# Fitting a minibinder to a DUF2383 domain

The surface we are covering is a mostly helical patch on a DUF2383 domain-containing protein from Pirellulaceae. It offers a proline, a phenylalanine, a glycine and some leucines, with charged side chains around them. Our binder is a helical protein of 63 residues.

Target sequence: MTTSTNDLLNRLQILLERSLPMYLSYAPPHTLKSQSGVLSVLSQMVEDQKRAVDRISLLIAENGGVVDHGEFPITFTSLHDLSAEYLVKMTIERQKRTITAIEKIADQLTFAPFAQGLAREVIGEAKGHLENLEELERDLAATPA

Starting binder: PKEEIERLVERMQENPKAYFSAPLDYQRAFRALYRAYEQGASDEELERMLKRVLEMEEEIRRQ

Predicted starting complex, target first:
Amino acid sequence: MTTSTNDLLNRLQILLERSLPMYLSYAPPHTLKSQSGVLSVLSQMVEDQKRAVDRISLLIAENGGVVDHGEFPITFTSLHDLSAEYLVKMTIERQKRTITAIEKIADQLTFAPFAQGLAREVIGEAKGHLENLEELERDLAATPA
Amino acid sequence: PKEEIERLVERMQENPKAYFSAPLDYQRAFRALYRAYEQGASDEELERMLKRVLEMEEEIRRQ
């Protein structure tokens, strides 16, 4: 039953570091190159998520654990021809699942108050990112090609 | 000193953003204080560590 604090923290940072926004920033499909608004929102998410991963990794190391960065899902390599609108929709749906997963992690950290606090801060940021993505989706719908 | 340490942890959990935005040396000192509290350190040691954390909090408030 006992999932260690460091296991939960590694799951948390993998959810962030191997997320779709991180992948799209490293390997942007050509359909995003002309979409400065989309790229700007993704860049902000990437900056915030990298900072969070650094905080999580530091806490794992201070707890005496081994940091595990994970790997991107192989299915992300199939996204290069998708439209910006479809990619934003996909990112929104994955963000909702990520928020739910982080909430479950935070619920398991009751005896680790600093780790739980970190997970809760990450949830707050992720919800703000979801709001920005939803606004971006509406903006894309309002200016059809 | 234990009651005040517990109150500091409760305050952190009510607003984690403030804690994680604070300087790293403060964050480390606070976690070290809590670890010592968990491990049953003497009241003398806890009071010394608590005094240091509170001094750092005051420095942060003045900025």
């Amino acid at each position: 039953m006992t999932t260690s604090t460091n296991d939960l923290l590694n799951r948390l940072q993998i959810l962030l570091e191997r997320s779709l926004p991180m992948y799209l920033s490293y390997a942007p499909p050509h359909t995003l190159k002309s979409q400065s608004g989309v790229l700007s929102v993704l860049s902000q998410m990437v900056e915030d998520q990298k900072r969070a991963v650094d905080r999580i990794s530091l806490l794992i190391a201070e707890n005496g654990g081994v940091v595990d960065h994970g790997e991107f899902p192989i299915t992300f390599t199939s996204l290069h021809d998708l439209s910006a609108e479809y990619l934003v929709k996909m990112t929104i749906e994955r963000q909702k699942r990520t928020i739910t997963a982080i909430e479950k992690i935070a619920d398991q950290l009751t005896f680790a108050p600093f780790a739980q606090g970190l997970a809760r801060e990450v949830i707050g940021e992720a919800k703000g990112h979801l709001e920005n993505l939803e606004e971006l989706e509406r903006d894309l719908a309002a200016t059809p090609a | 000193p234990k009651e005040e340490i517990e109150r500091l942890v409760e305050r952190m959990q009510e607003n984690p953003k403030a804690y994680f935005s604070a300087p790293l040396d403060y964050q480390r000192a606070f976690r070290a204080l809590y670890r010592a509290y968990e491990q049953g350190a003497s009241d003398e040691e806890l009071e010394r560590m608590l005094k240091r954390v509170l001094e750092m909090e005051e420095e942060i408030r003045r900025q």

All structures here are computer models, and the changes in binding are estimated from them, with no experimental test. Every replacement is in the binder, and each mutant is built on the running best and compared with it.

## 1. Positions 12 and 20

We begin with methionine 12 to leucine and phenylalanine 20 to tyrosine. Predicted affinity decreases sharply, and the mutant has no reliable placement. In the starting design, Met12 rests on target Pro113 and Phe114, while Phe20 lies against target Arg55, Gly117 and Leu118, its backbone hydrogen-bonding to Arg55. Tyrosine may bury a hydroxyl there without a partner.

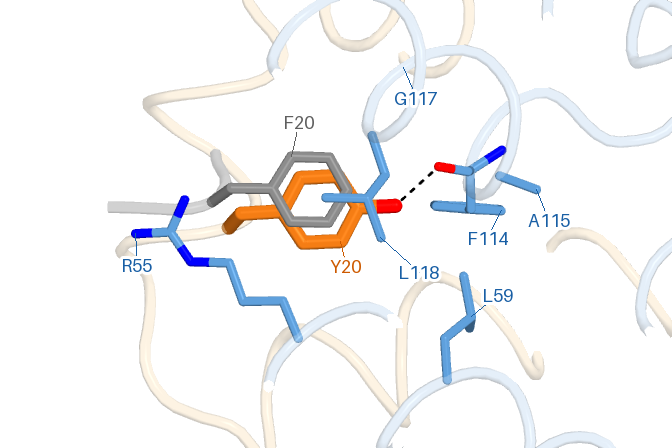
Phenylalanine 20 to tyrosine near target Arg55, Gly117 and Leu118, with old side chains gray, new ones orange and target residues blue. These views use one predicted model apiece and draw its polar contacts as dashes; the description keeps to bonds found in a majority of the models.

## 2. Positions 9, 13, 20 and 35

Next come valine 9 to isoleucine, glutamine 13 to aspartate, phenylalanine 20 to tyrosine and arginine 35 to asparagine. This mutant is predicted to bind far worse, with its position uncertain. Val9 and Gln13 normally touch target Pro113, and Gln13 hydrogen-bonds to target Gln116. A short, charged aspartate may suit that spot poorly, though Tyr20 is again a suspect.

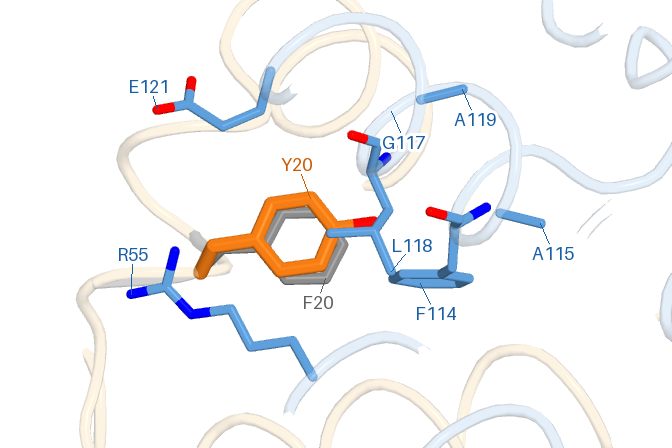
Phenylalanine 20 to tyrosine, overlaid on the earlier pose near target Arg55 and Leu118.

## 3. Positions 12, 16, 21 and 31

We combine methionine 12 to valine, proline 16 to glutamine, serine 21 to arginine and arginine 31 to tyrosine. Predicted affinity is much lower, and no dependable complex forms. Consider the original Arg31: it lies along target Leu59 and Phe114 and forms a salt bridge with target Glu62. Tyrosine offers bulk but lacks the charge.

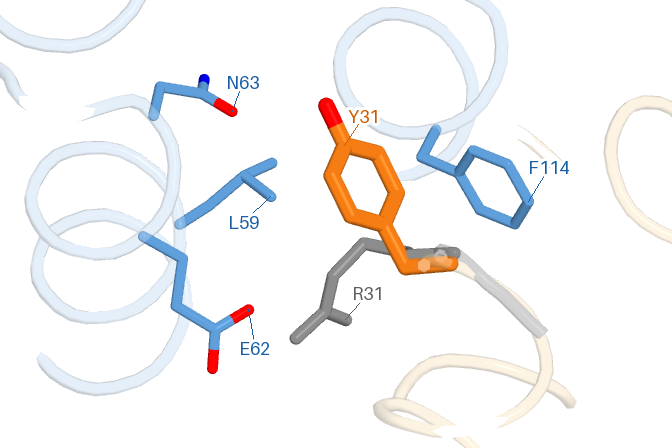
Arginine 31 to tyrosine, overlaid on the earlier pose near target Leu59, Glu62 and Phe114.

## 4. Positions 28, 30, 31 and 35

The third helix takes arginine 28 to serine, phenylalanine 30 to lysine, arginine 31 to tyrosine and arginine 35 to leucine. The set is predicted to be very damaging, leaving the docking unresolved. Both arginines that bridge to target Glu62, 28 and 31, are gone, and a charge replaces the ring that meets target Phe114. Either loss could matter.

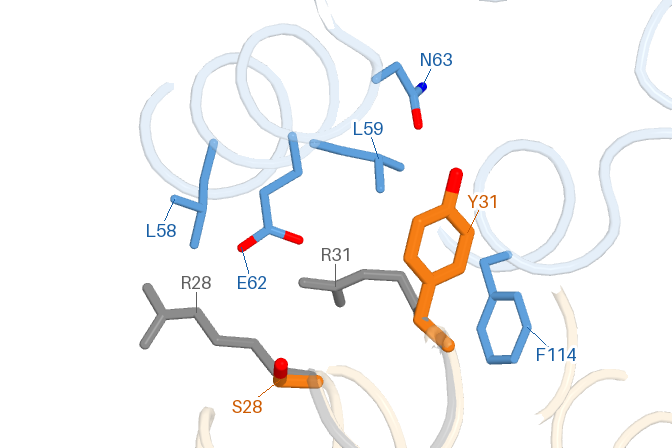
Arginine 31 to tyrosine and arginine 28 to serine, overlaid on the earlier pose near target Leu59 and Glu62.

## 5. Positions 13, 19, 20 and 34

Now take glutamine 13 to arginine, tyrosine 19 to phenylalanine, phenylalanine 20 to glutamine and tyrosine 34 to asparagine. The mutant is predicted to bind far more weakly, in no well-defined orientation. Tyr19 and Tyr34 originally flank target Phe114. Trading the rings at 20 and 34 for amides probably removes useful nonpolar cover.

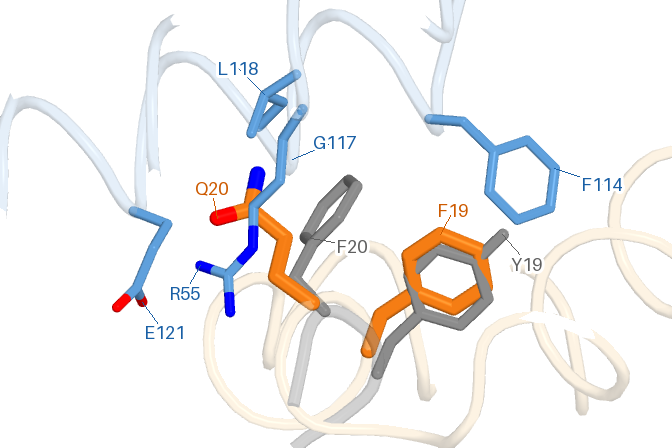
Phenylalanine 20 to glutamine and tyrosine 19 to phenylalanine, overlaid on the earlier pose near target Phe114 and Leu118.

## 6. Positions 21 and 35

Serine 21 to glutamate and arginine 35 to tyrosine are predicted to be tolerated, with affinity about level. Position 21 grazes target Arg55 before and after, while position 35 moves from brushing target Glu62 to brushing Met1 and Asn63. Backbone hydrogen bonds from Lys17 to target Glu121 and from Phe20 to target Arg55 disappear at little apparent cost. We keep the starting design.

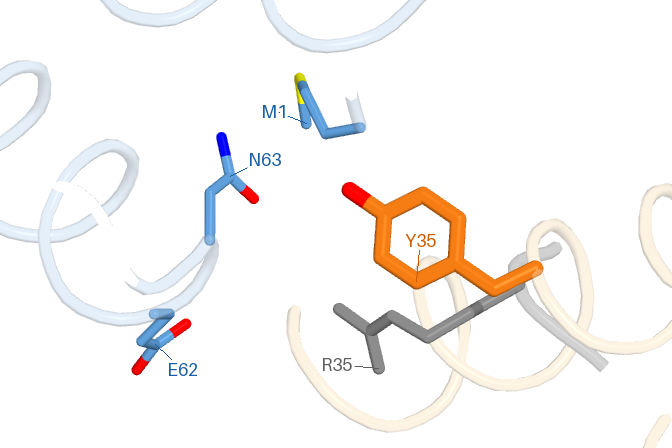
Arginine 35 to tyrosine near target Met1, Glu62 and Asn63.

## 7. Positions 12, 13, 43 and 61

With methionine 12 to alanine, glutamine 13 to arginine, aspartate 43 to glutamate and arginine 61 to lysine, predicted affinity decreases steeply. We get no trustworthy pose. Positions 43 and 61 have no lasting target contact in the running best, so suspicion falls on the pair beside target Pro113, perhaps especially the new charge at 13.

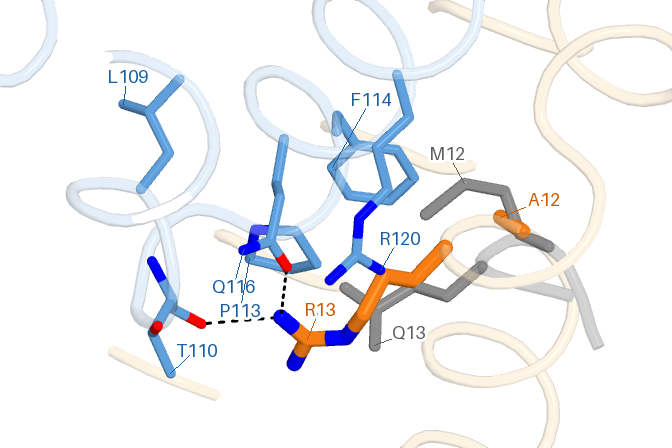
Glutamine 13 to arginine and methionine 12 to alanine near target Pro113, Phe114 and Gln116.

## 8. Positions 16 and 20

Proline 16 to glutamine, paired with phenylalanine 20 to tyrosine, is predicted to bind much worse, without a settled pose. Pro16 and Phe20 both sit over target Gly117. Because glycine has no side chain, it allows a close approach, which a compact proline may exploit better than a flexible glutamine.

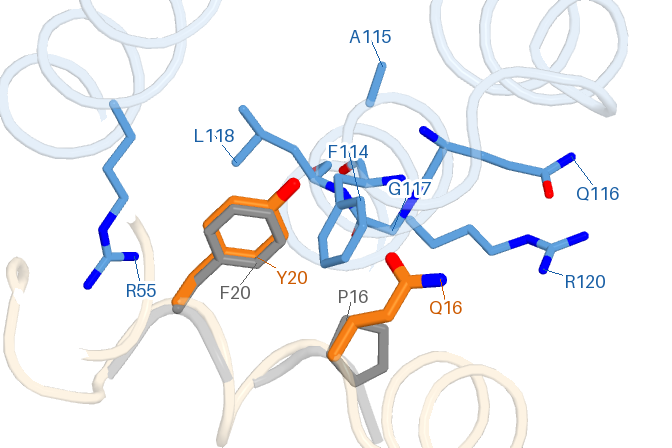
Phenylalanine 20 to tyrosine and proline 16 to glutamine, overlaid on the earlier pose near target Gly117 and Leu118.

## 9. Positions 20 and 28

For phenylalanine 20 to methionine and arginine 28 to glutamine, predicted affinity is far lower and the placement doubtful. Methionine stays nonpolar but gives up the flat ring against target Leu118, and glutamine cannot keep the salt bridge to target Glu62. We cannot separate the two effects.

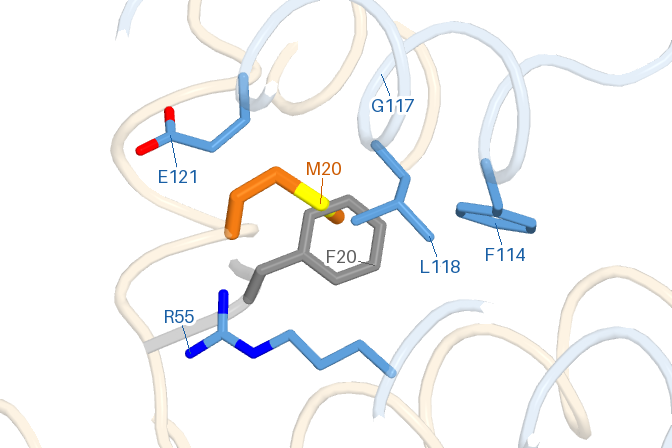
Phenylalanine 20 to methionine near target Arg55, Gly117 and Leu118.

## 10. Positions 13 and 20

With glutamine 13 to methionine and phenylalanine 20 to tryptophan, predicted affinity increases greatly. Met13 gives up the hydrogen bond but packs against target Pro113, Gln116 and Gly117. Trp20 keeps target Arg55 and Leu118, leaves Gly117, and reaches Leu59 and Phe114. Meanwhile, Arg35 takes over from Arg28 in bridging to target Glu62. Broader nonpolar contact plausibly explains the gain, and this pair becomes our running best.

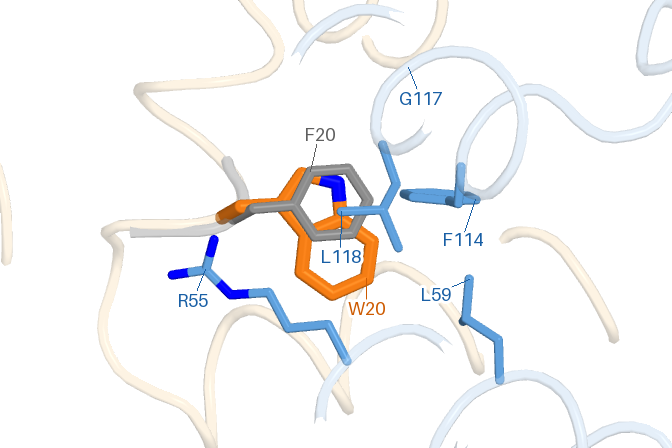
Phenylalanine 20 to tryptophan near target Arg55, Leu59, Phe114 and Leu118.

## 11. Positions 30 and 35

Phenylalanine 30 to tyrosine and arginine 35 to lysine are predicted to be highly damaging. Tyr30 still meets target Phe114, but Lys35 only skims target Glu62, losing the salt bridge. These modest contact changes do not fully explain so large a drop; the added hydroxyl may also be unwelcome.

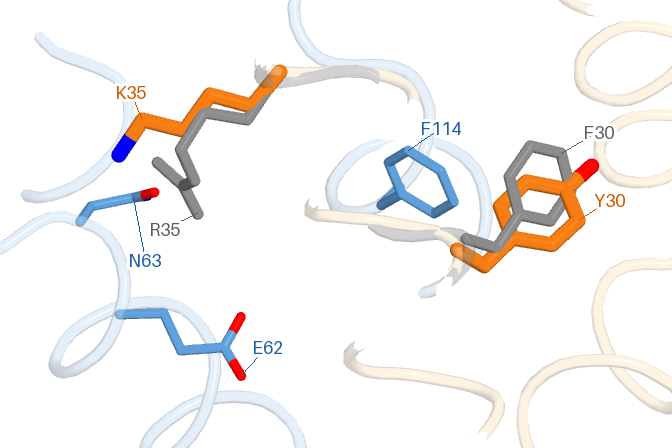
Phenylalanine 30 to tyrosine and arginine 35 to lysine near target Phe114 and Glu62.

## 12. Positions 9 and 16

The mutant carrying valine 9 to tyrosine and proline 16 to lysine is predicted to bind much more weakly and cannot be placed reliably. In the running best, Val9 touches target Pro113, and Pro16 touches target Gly117 and Glu121. Both newcomers are larger and may crowd these close contacts.

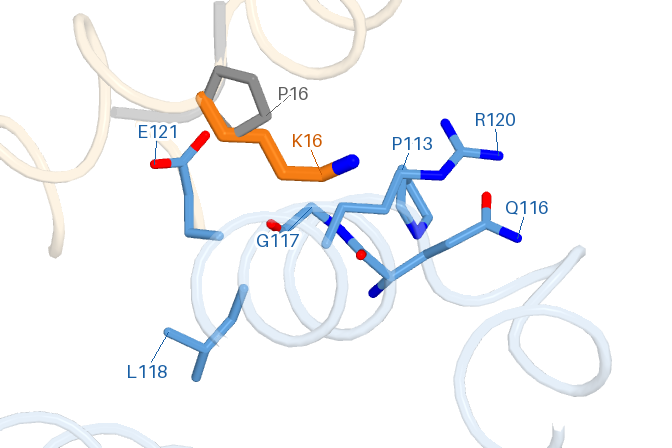
Proline 16 to lysine, overlaid on the earlier pose near target Gly117 and Glu121.

## 13. Positions 16, 17, 28 and 31

Here we have proline 16 to glutamine, lysine 17 to alanine, arginine 28 to histidine and arginine 31 to glutamine. Predicted affinity decreases heavily, and the binding geometry is unclear. Lys17 ordinarily lies against target Glu121 and Arg31 pairs with target Glu62, so the binder may be losing its complement to two acidic sites at once.

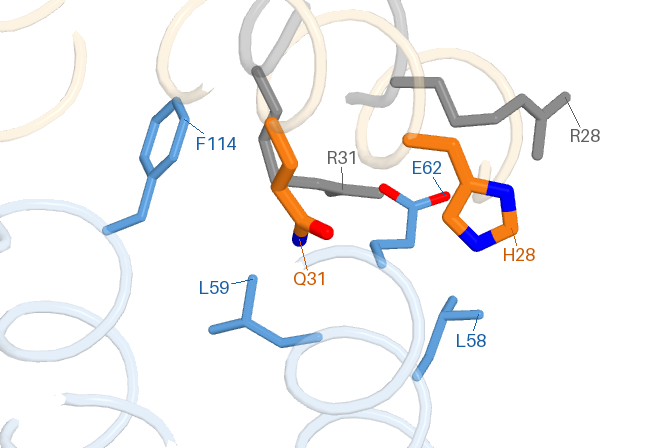
Arginine 31 to glutamine and arginine 28 to histidine near target Leu59 and Glu62.

## 14. Positions 17, 30, 34 and 38

We turn to lysine 17 to glutamate, phenylalanine 30 to leucine, tyrosine 34 to asparagine and glutamate 38 to phenylalanine. Predicted affinity is far lower, with no convincing pose. Glu17 would face the like charge of target Glu121, and Asn34 would cover less of target Pro113 and Phe114 than tyrosine does. Both are plausible causes.

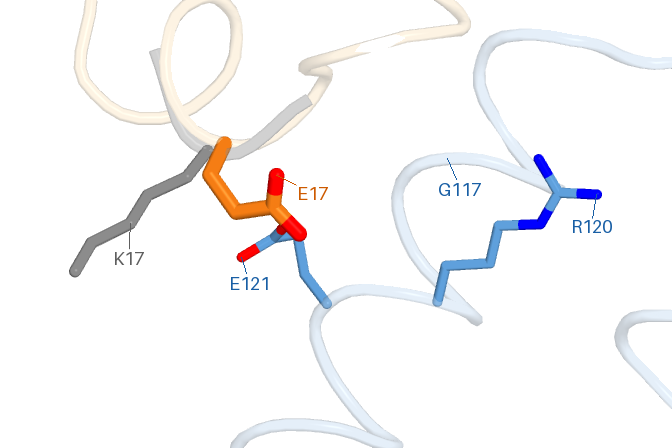
Lysine 17 to glutamate, overlaid on the earlier pose near target Arg120 and Glu121.

## 15. Positions 12, 20, 30 and 52

Methionine 12 to glutamate, tryptophan 20 to phenylalanine, phenylalanine 30 to leucine and arginine 52 to lysine are together predicted to be advantageous. Glu12 lets go of target Pro113 and Phe114, Phe20 retains target Arg55 and Leu118 but loses Leu59 and Phe114, and Leu30 keeps Phe114. Position 52 stays off the interface.

Val9 and Met13 now reach target Phe114, with Met13 leaving Gln116 and Gly117, and Arg28 reclaims the Glu62 salt bridge from Arg35. This repacking may account for the gain, though no single replacement can take credit. Evidently neither Met12 nor Trp20 is essential. We carry this mutant forward.

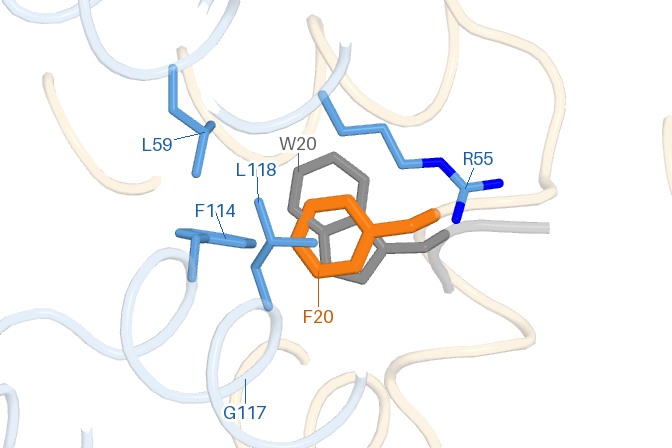
Tryptophan 20 to phenylalanine near target Arg55, Phe114 and Leu118.

## 16. Positions 24 and 31

After leucine 24 to lysine and arginine 31 to asparagine, the design is predicted to bind far worse and lacks a credible pose. Leu24 only brushes target Leu58 in the running best, whereas Arg31 engages target Leu59, Phe114 and Glu62. Asparagine's lack of length and charge is the likelier cause.

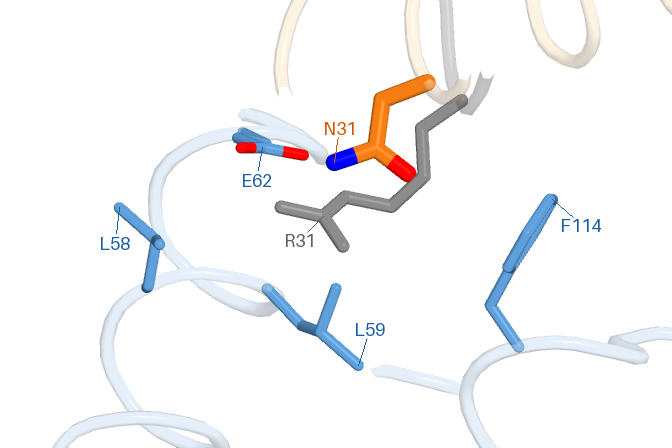
Arginine 31 to asparagine, overlaid on the earlier pose near target Leu59, Glu62 and Phe114.

## 17. Positions 16, 17, 20 and 21

The second helix takes proline 16 to asparagine, lysine 17 to serine, phenylalanine 20 to methionine and serine 21 to tyrosine. Predicted affinity is much lower, and the binder docks differently. Asn16 and Ser17 leave target Glu121 and hydrogen-bond to target Arg94 and Thr75, respectively. Met20 moves to target Leu15, Arg18 and Pro73, and Tyr21 to Leu15, Arg97 and Thr98, among others. The new contacts apparently fail to compensate for the old.

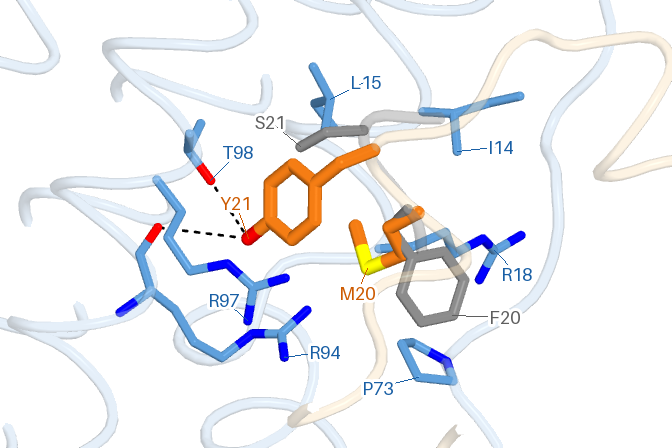
Phenylalanine 20 to methionine and serine 21 to tyrosine near target Leu15, Arg18 and Arg97, with the earlier binder overlaid on the mutant's pose.

## What this target asks of a binder

The best design overall is mutant 15, predicted to bind far more tightly than the start through a confidently modeled interface. It differs from the start by Glu12, Met13, Leu30 and Lys52.

Final binder: PKEEIERLVEREMENPKAYFSAPLDYQRALRALYRAYEQGASDEELERMLKKVLEMEEEIRRQ

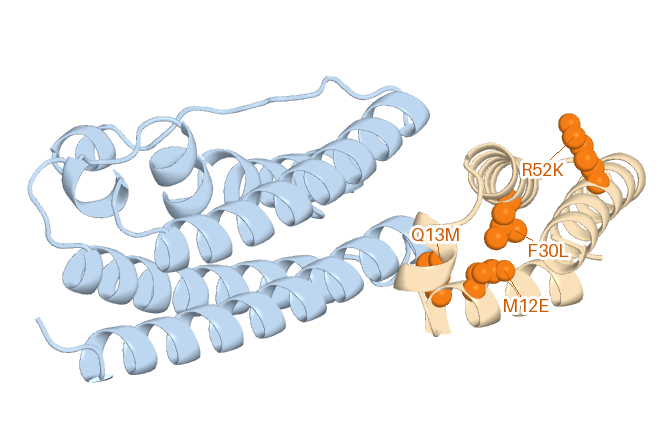
The final complex, with the target pale blue, the binder pale orange and side chains changed from the start as orange spheres.

The predictions favor nonpolar cover over target Pro113 and Phe114, supplied by binder Val9, Met13, Tyr19, Leu30 and Tyr34. They favor a compact Pro16 over target Gly117, and phenylalanine or tryptophan at binder position 20 against target Arg55 and Leu118. At the acidic edges, they favor Lys17 beside target Glu121, and Arg31 with a second arginine at target Glu62.

They weigh against charge at binder position 13, polar or charged groups at 16 and 30, tyrosine, glutamine or methionine at 20, asparagine at 34, and the loss of Lys17 or Arg31. Since every mutant combines replacements, these preferences for individual positions remain inferences.